User: Which surface of the SnoaL-like domain-containing protein does this minibinder cover?

Target: MDQDYHRILEVVTRFQLVFDQKNWDAFDELLADQLEVDYFQFRGEPLCVVSCHEYKGSRQQALSHLRLQHNLSNPLIRIEQDQAWLECNYQIYRFSENDYFHSFGRYYFTLAKQQDHWKITRICQHLTKNIGNPRIHFSEVGQY

Starting binder: MPPDYIALVSAFPYDDIEEALKNLEEVYRRAKKLEKEYGVEVEKEEKEGKIPRIVVKVPAKNAEEAVKKAKELLSKVLRIIDEVKRSR

Predicted structure:
């Protein structure tokens, strides 16, 4: 199996684990300095270009008070030279002390190989279903 | 319905929101100068519970070109932030 395949899978796997472990600074190794965030299908939002600092900080602010589990499954990976695409199902579980919010859907990641390291350059999220109370999040970034 | 713009966001270190707020006005003032040259709208966002930030709305009839312009503008805003930090 291609060494790049395993590296790409590891990057996306570690991306999910950052939320669960709340080691937010690990995003610096996984995300490009600038990334596209496409939540148009997910929340009707315009396509955004954000810095890694903005992405990291907004998620830290919205989610640090919650118990978190972010899973991925059924990955499909396509690699063309220094670019890659990974799509997968996600299962996100978030708990406050007395409530919960769970989200199910699909992720579409674009990655680029930069100085022999794969980094995420685009995140697109498609919603299948949310269950629970979005108000457990501290900001609207996490509410869907 | 597709949105009419692509937003970009530039933010300060989030573990120091007070520092970010102190610099936000100067960064905004400098970033506002990009509006005429690039045909964009520059706003600041200072909502309770949100990270203080600069938002640049880039008109989008062609998403590929709008993303390219947005990436260039984000780089310029990040440079402005760095310059403001150094002037302190």
């Amino acid at each position: 199996m291609d060494q790049d395949y395993h590296r790409i899978l590891e990057v996306v796997t570690r991306f999910q684990l950052v939320f669960d472990q709340k080691n937010w600074d690990a995003f610096d190794e996984l995300l490009a300095d600038q990334l596209e965030v496409d939540y148009f299908q997910f929340r009707g939002e315009p396509l955004c270009v954000v810095s890694c600092h903005e992405y990291k900080g907004s998620r830290q602010q919205a989610l640090s008070h919650l118990r978190l589990q972010h899973n991925l499954s059924n990955p499909l990976i396509r690699i063309e030279q220094d670019q890659a695409w990974l799509e997968c199902n996600y299962q996100i579980y978030r708990f406050s002390e007395n409530d919960y919010f769970h989200s199910f859907g699909r992720y579409y990641f674009t990655l680029a190989k930069q100085q022999d390291h794969w980094k995420i350059t685009r995140i697109c999220q498609h919603l299948t279903k949310n269950i629970g109370n979005p108000r457990i999040h501290f900001s609207e970034v996490g509410q869907y | 319905m597709p949105p009419d713009y692509i937003a970009l966001v530039s933010a300060f270190p989030y573990d120091d929101i007070e520092e970010a707020l102190k610099n936000l006005e100067e960064v905004y003032r400098r970033a506002k100068k990009l509006e005429k040259e690039y045909g964009v709208e520059v706003e600041k966002e200072e909502k309770e519970g949100k990270i203080p930030r600069i938002v640049v709305k880039v008109p989008a009839k062609n998403a590929e070109e709008a993303v390219k312009k947005a990436k260039e503008l984000l780089s310029k805003v990040l440079r402005i932030i760095d310059e403001v930090k150094r002037s302190r």

Model: It covers the target strand around V49, nearby Q34 and E36, and the helix bearing E54, S58 and Q61, reaching loop residues F40 and E140. The binder meets this surface mainly with its first strand, second helix and loops. All structures and binding effects here are model predictions, so experiments might show something different.

User: After P2->I + L74->F, how well does the binder bind?

Model: Far less well, the model predicts. In the parent, loop residue P2 rests on target F40, and L74 in the second helix sits against target Q34, V49 and V50. The mutant cannot be placed reliably. Phenylalanine may crowd that patch, but neither mutation is tested alone.

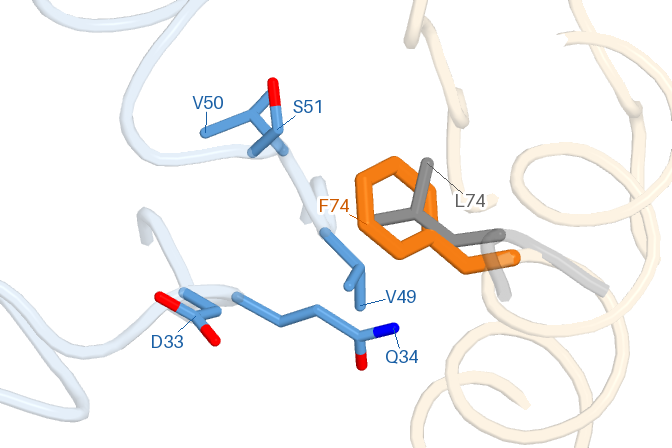
L74->F beside target Q34, V49 and V50, with the old side chain gray, the new one orange and target residues blue. These views use one predicted model apiece and draw its polar contacts as dashes; the description keeps to bonds found in a majority of the models.

User: How does S10->K compare with the parent?

Model: It is predicted to bind far more tightly and becomes the parent. This first-strand serine has no lasting contact. Lysine lies against target C48, makes a backbone hydrogen bond with target V49 and forms a salt bridge with target E140. The binder shifts: its P3 loses contact, while its L8 pairs backbones with target L47 and V49. Better strand pairing and charge matching plausibly both help.

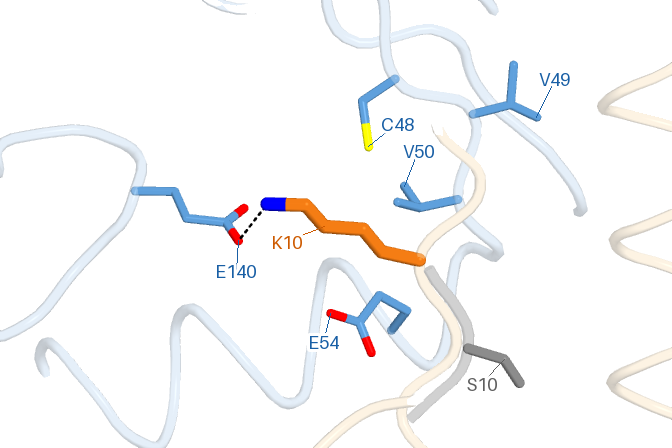
S10->K near target C48, V49 and E140, with the old binder laid onto the new pose.

User: Would A7->L + L78->A hold the target more firmly?

Model: No, far less firmly, by prediction. Binder position 7, previously just brushing target L47, takes over binder L8's backbone bonds to target L47 and V49. In the second helix, alanine loses a faint contact with target S51. The slipped strand pairing may be the cost, though the two effects are not separated.

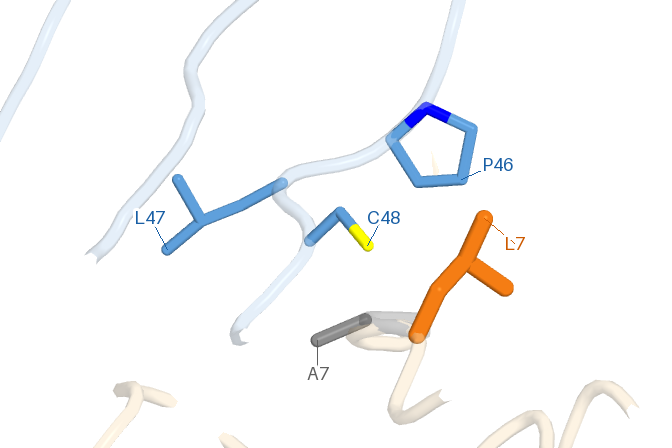
A7->L beside target P46, L47 and C48.

User: Does K50->E + K71->R outperform the parent?

Model: No, predicted binding is on par, so the parent stays. Binder loop position 50 only grazes the target either way. In the second helix, arginine keeps lysine's salt bridge to target E36 and adds a hydrogen bond to target Q34, without evident net benefit.

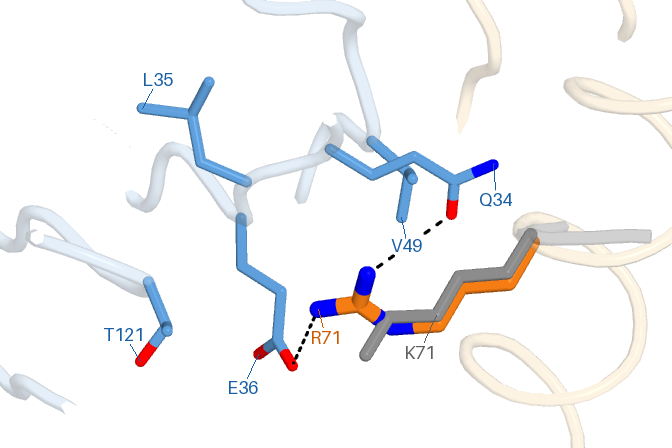
K71->R beside target Q34 and E36.

User: What is the binding consequence of Y14->G + K50->Y?

Model: Predicted binding is enhanced, and both mutations are carried forward. Binder loop position 14 skims target H53 before and after. Tyrosine at 50 settles against target S139 and E140, where lysine's contacts are marginal. Binder I17 and I51 also gain contact with target Q61 and S58, respectively. Neither mutation can take sole credit.

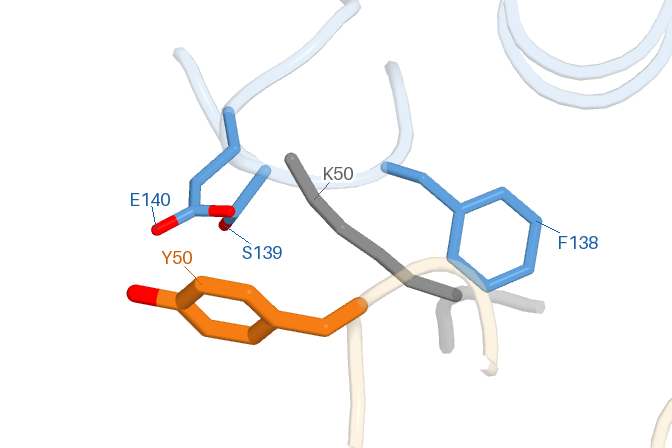
K50->Y near target S139 and E140, with the old binder laid onto the new pose.

User: How well does the binder do after L8->F?

Model: About as well as before, the model suggests, and leucine stays. Phenylalanine keeps the backbone bonds to target L47 and V49 and the contact with target P46, but loses target C48. Either hydrophobic side chain seems adequate.

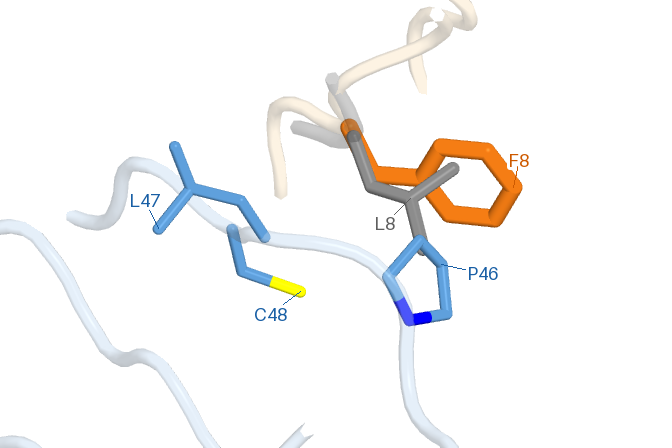
L8->F beside target P46, L47 and C48.

User: Describe how A11->K binds relative to the parent.

Model: It is predicted to bind far more weakly. This first-strand alanine lightly touches target E54, and the mutant has no dependable bound arrangement. Although lysine could complement that acid, there may be too little room for it.

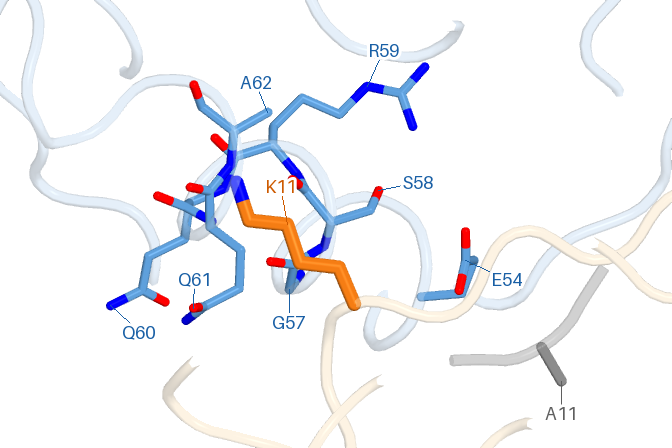
A11->K near target E54, G57 and S58, with the mutant laid onto the parent's pose.

User: Would A11->K + G49->V give a firmer hold?

Model: No, a much weaker one is expected. The parent's loop residue G49 shares a backbone hydrogen bond with target S139, while this mutant finds no convincing placement. A11->K alone already does that, so valine's contribution is unclear.

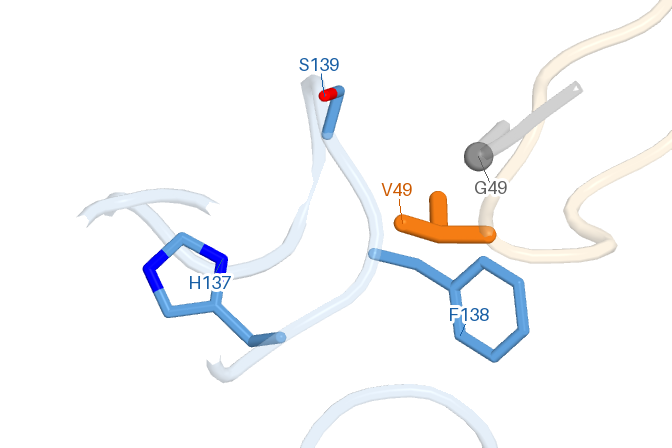
G49->V near target F138 and S139, with the mutant laid onto the parent's pose.

User: Is it fair to say Y50->R beats the parent?

Model: No, they are level in the predictions, and tyrosine stays. Arginine trades close contact with target S139 and E140 for a glancing touch on the latter. The ring therefore seems dispensable, which cautions against crediting it with the earlier paired gain.

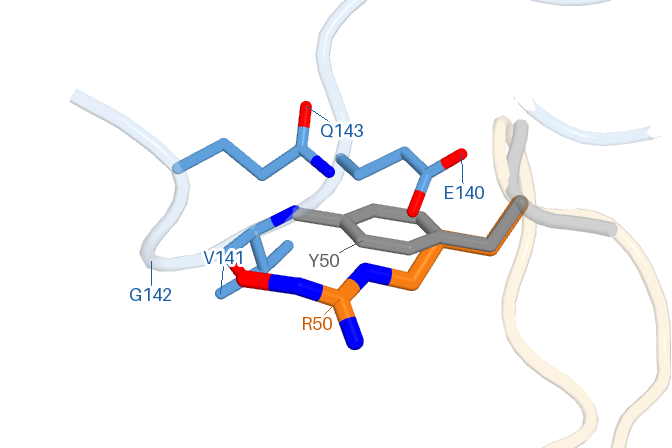
Y50->R near target E140 and Q143, with the old binder laid onto the new pose.

User: Sum up what L8->S does to binding.

Model: It reduces predicted binding. Serine keeps both backbone bonds but gives up leucine's contacts with target P46 and C48. Strand pairing apparently benefits from a nonpolar side chain covering these residues.

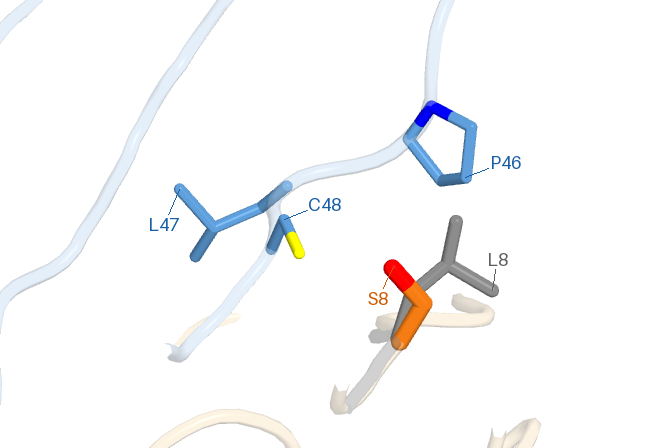
L8->S beside target P46, L47 and C48.

User: After A7->W, how good is binding?

Model: Predicted binding is much poorer. Alanine hardly reaches target L47, whereas tryptophan spreads across target E36, L47 and V49. These added contacts do not explain the loss, though both larger residues tried here appear in much weaker mutants.

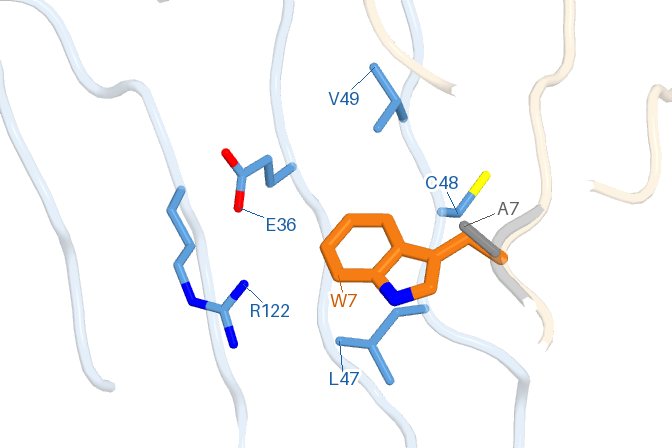
A7->W beside target E36, L47 and V49.

User: How does V9->W measure up against the parent?

Model: It binds far more weakly in the model. Valine, in the first strand, only brushes target V49, and the mutant has no trustworthy pose. The bulky ring may disturb the interface or the binder's own fold.

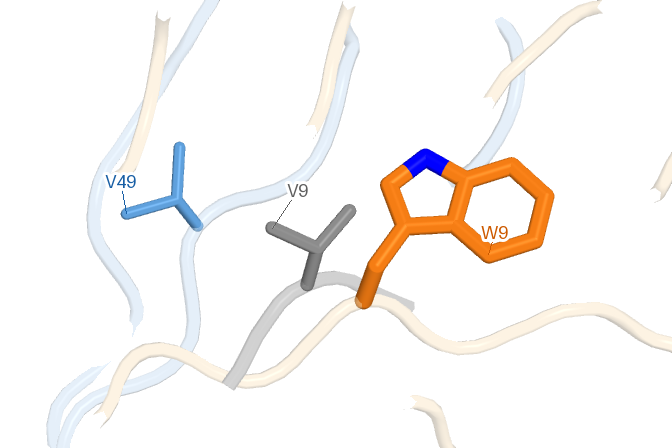
V9->W beside target V49.

User: Would L78->M make the binder hold on more firmly?

Model: Yes, a firmer hold is predicted, and this becomes the parent. Methionine actually touches target S51 less than leucine does, while binder R53 gains packing against target E54. The flexible side chain may let the interface settle, but the local contacts do not explain the gain.

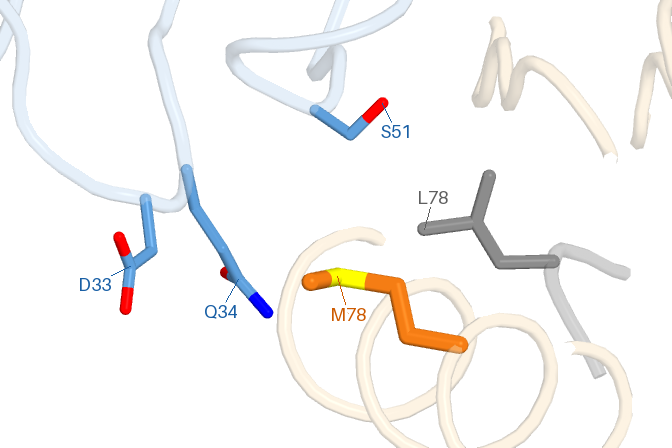
L78->M beside target D33, Q34 and S51.

User: Does G49->T outdo the parent?

Model: No, it is predicted to fall far short. Both residues merely graze target F138, but binder Y50 loses its packing against target E140, and binder R53 its salt bridge to that residue. The loop may need a backbone shape that glycine adopts more easily than branched threonine.

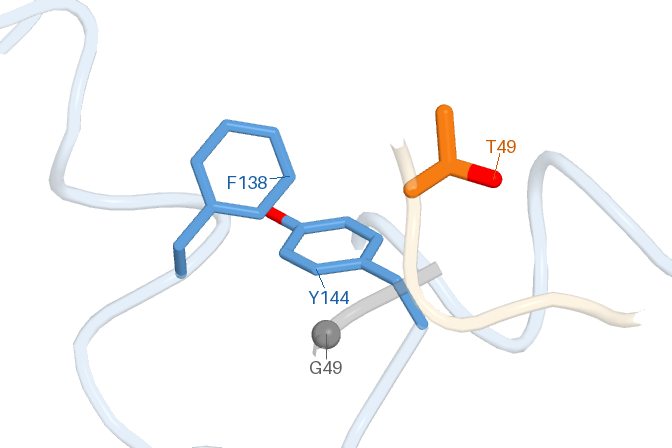
G49->T near target F138 and Y144, with the old binder laid onto the new pose.

User: What does L8->Q + I51->M mean for binding?

Model: Reduced binding is predicted. Glutamine keeps leucine's contacts but brings a polar group to a nonpolar patch. In the binder's loop, methionine exchanges isoleucine's packing against target S58 and Q61 for a backbone hydrogen bond to the latter. Either change could be responsible.

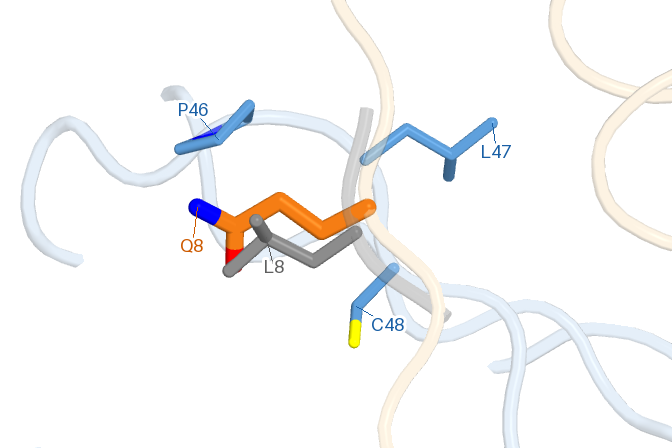
L8->Q beside target P46, L47 and C48.

User: With K10->R, how well does it bind?

Model: Predicted binding is about the same, so lysine stays. Both long, positive residues lie against target C48 and pair backbones with target V49. Neither forms a salt bridge with target E140 in this background.

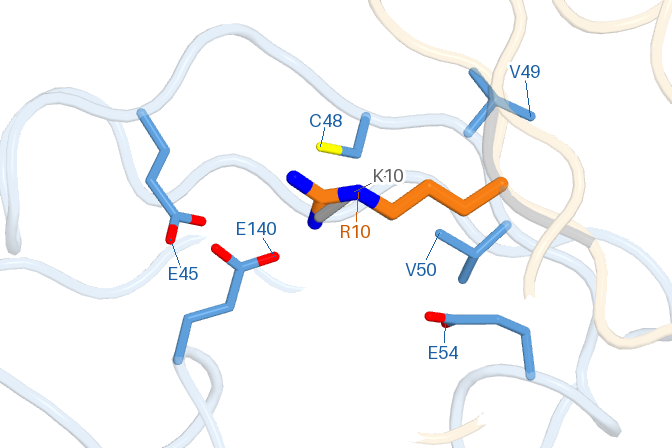
K10->R near target C48, V49 and E140.

User: Compare K10->Y + R53->N with the parent.

Model: It is expected to bind far more weakly, and no reliable pose emerges. In the parent, K10 lies along the target strand, and R53 in the third strand forms salt bridges with target E54 and E140. Removing two positive charges near these acids is a plausible cause, though their shares are unknown.

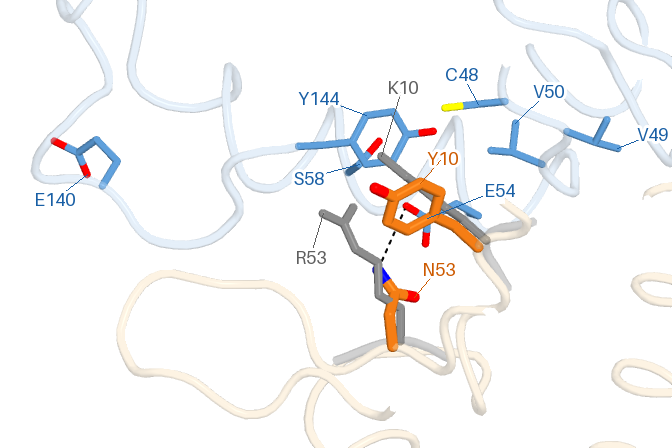
K10->Y + R53->N near target C48, E54 and E140.

User: Which design ranks best overall, and what does this target want?

Model: The best carries S10->K + Y14->G + K50->Y + L78->M and is predicted to bind far better than the start, with a confidently modelled interface.

Its sequence is: MPPDYIALVKAFPGDDIEEALKNLEEVYRRAKKLEKEYGVEVEKEEKEGYIPRIVVKVPAKNAEEAVKKAKELLSKVMRIIDEVKRSR

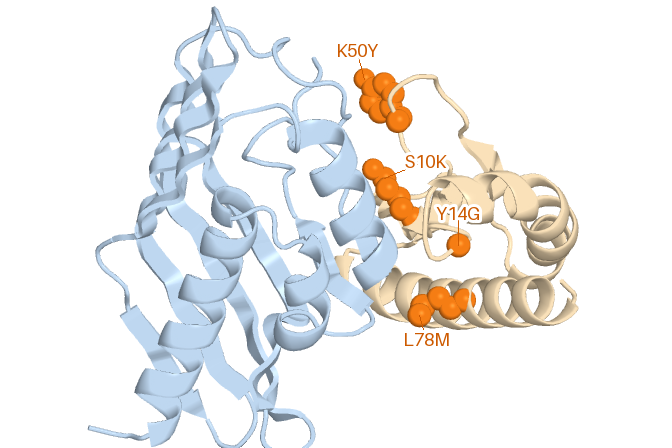
The final complex, with the target pale blue, the binder pale orange and side chains that differ from the start as orange spheres.

The predictions favor a binder strand that pairs with target L47 and V49. Binder position 8 prefers a hydrophobic residue, leucine or phenylalanine, against target P46. Binder position 10 suits long, positive lysine or arginine, and lysine there gives the largest gain.

Around that strand, binder R53 pairs with target E54 and E140, and binder I51 covers target S58 and Q61. The second helix lays nonpolar V67, A70 and L74 over the target's L47 to S51 stretch, with a positive residue at binder position 71 facing target E36. These roles rest mainly on modelled contacts, since none is tested alone. Methionine is favored over leucine at binder position 78, while position 50 tolerates varied chemistry.

The predictions argue for keeping binder A7, V9 and A11 small and G49 as glycine. They disfavor a small polar residue at binder position 8, and removing the positive charges at 10 and 53 together.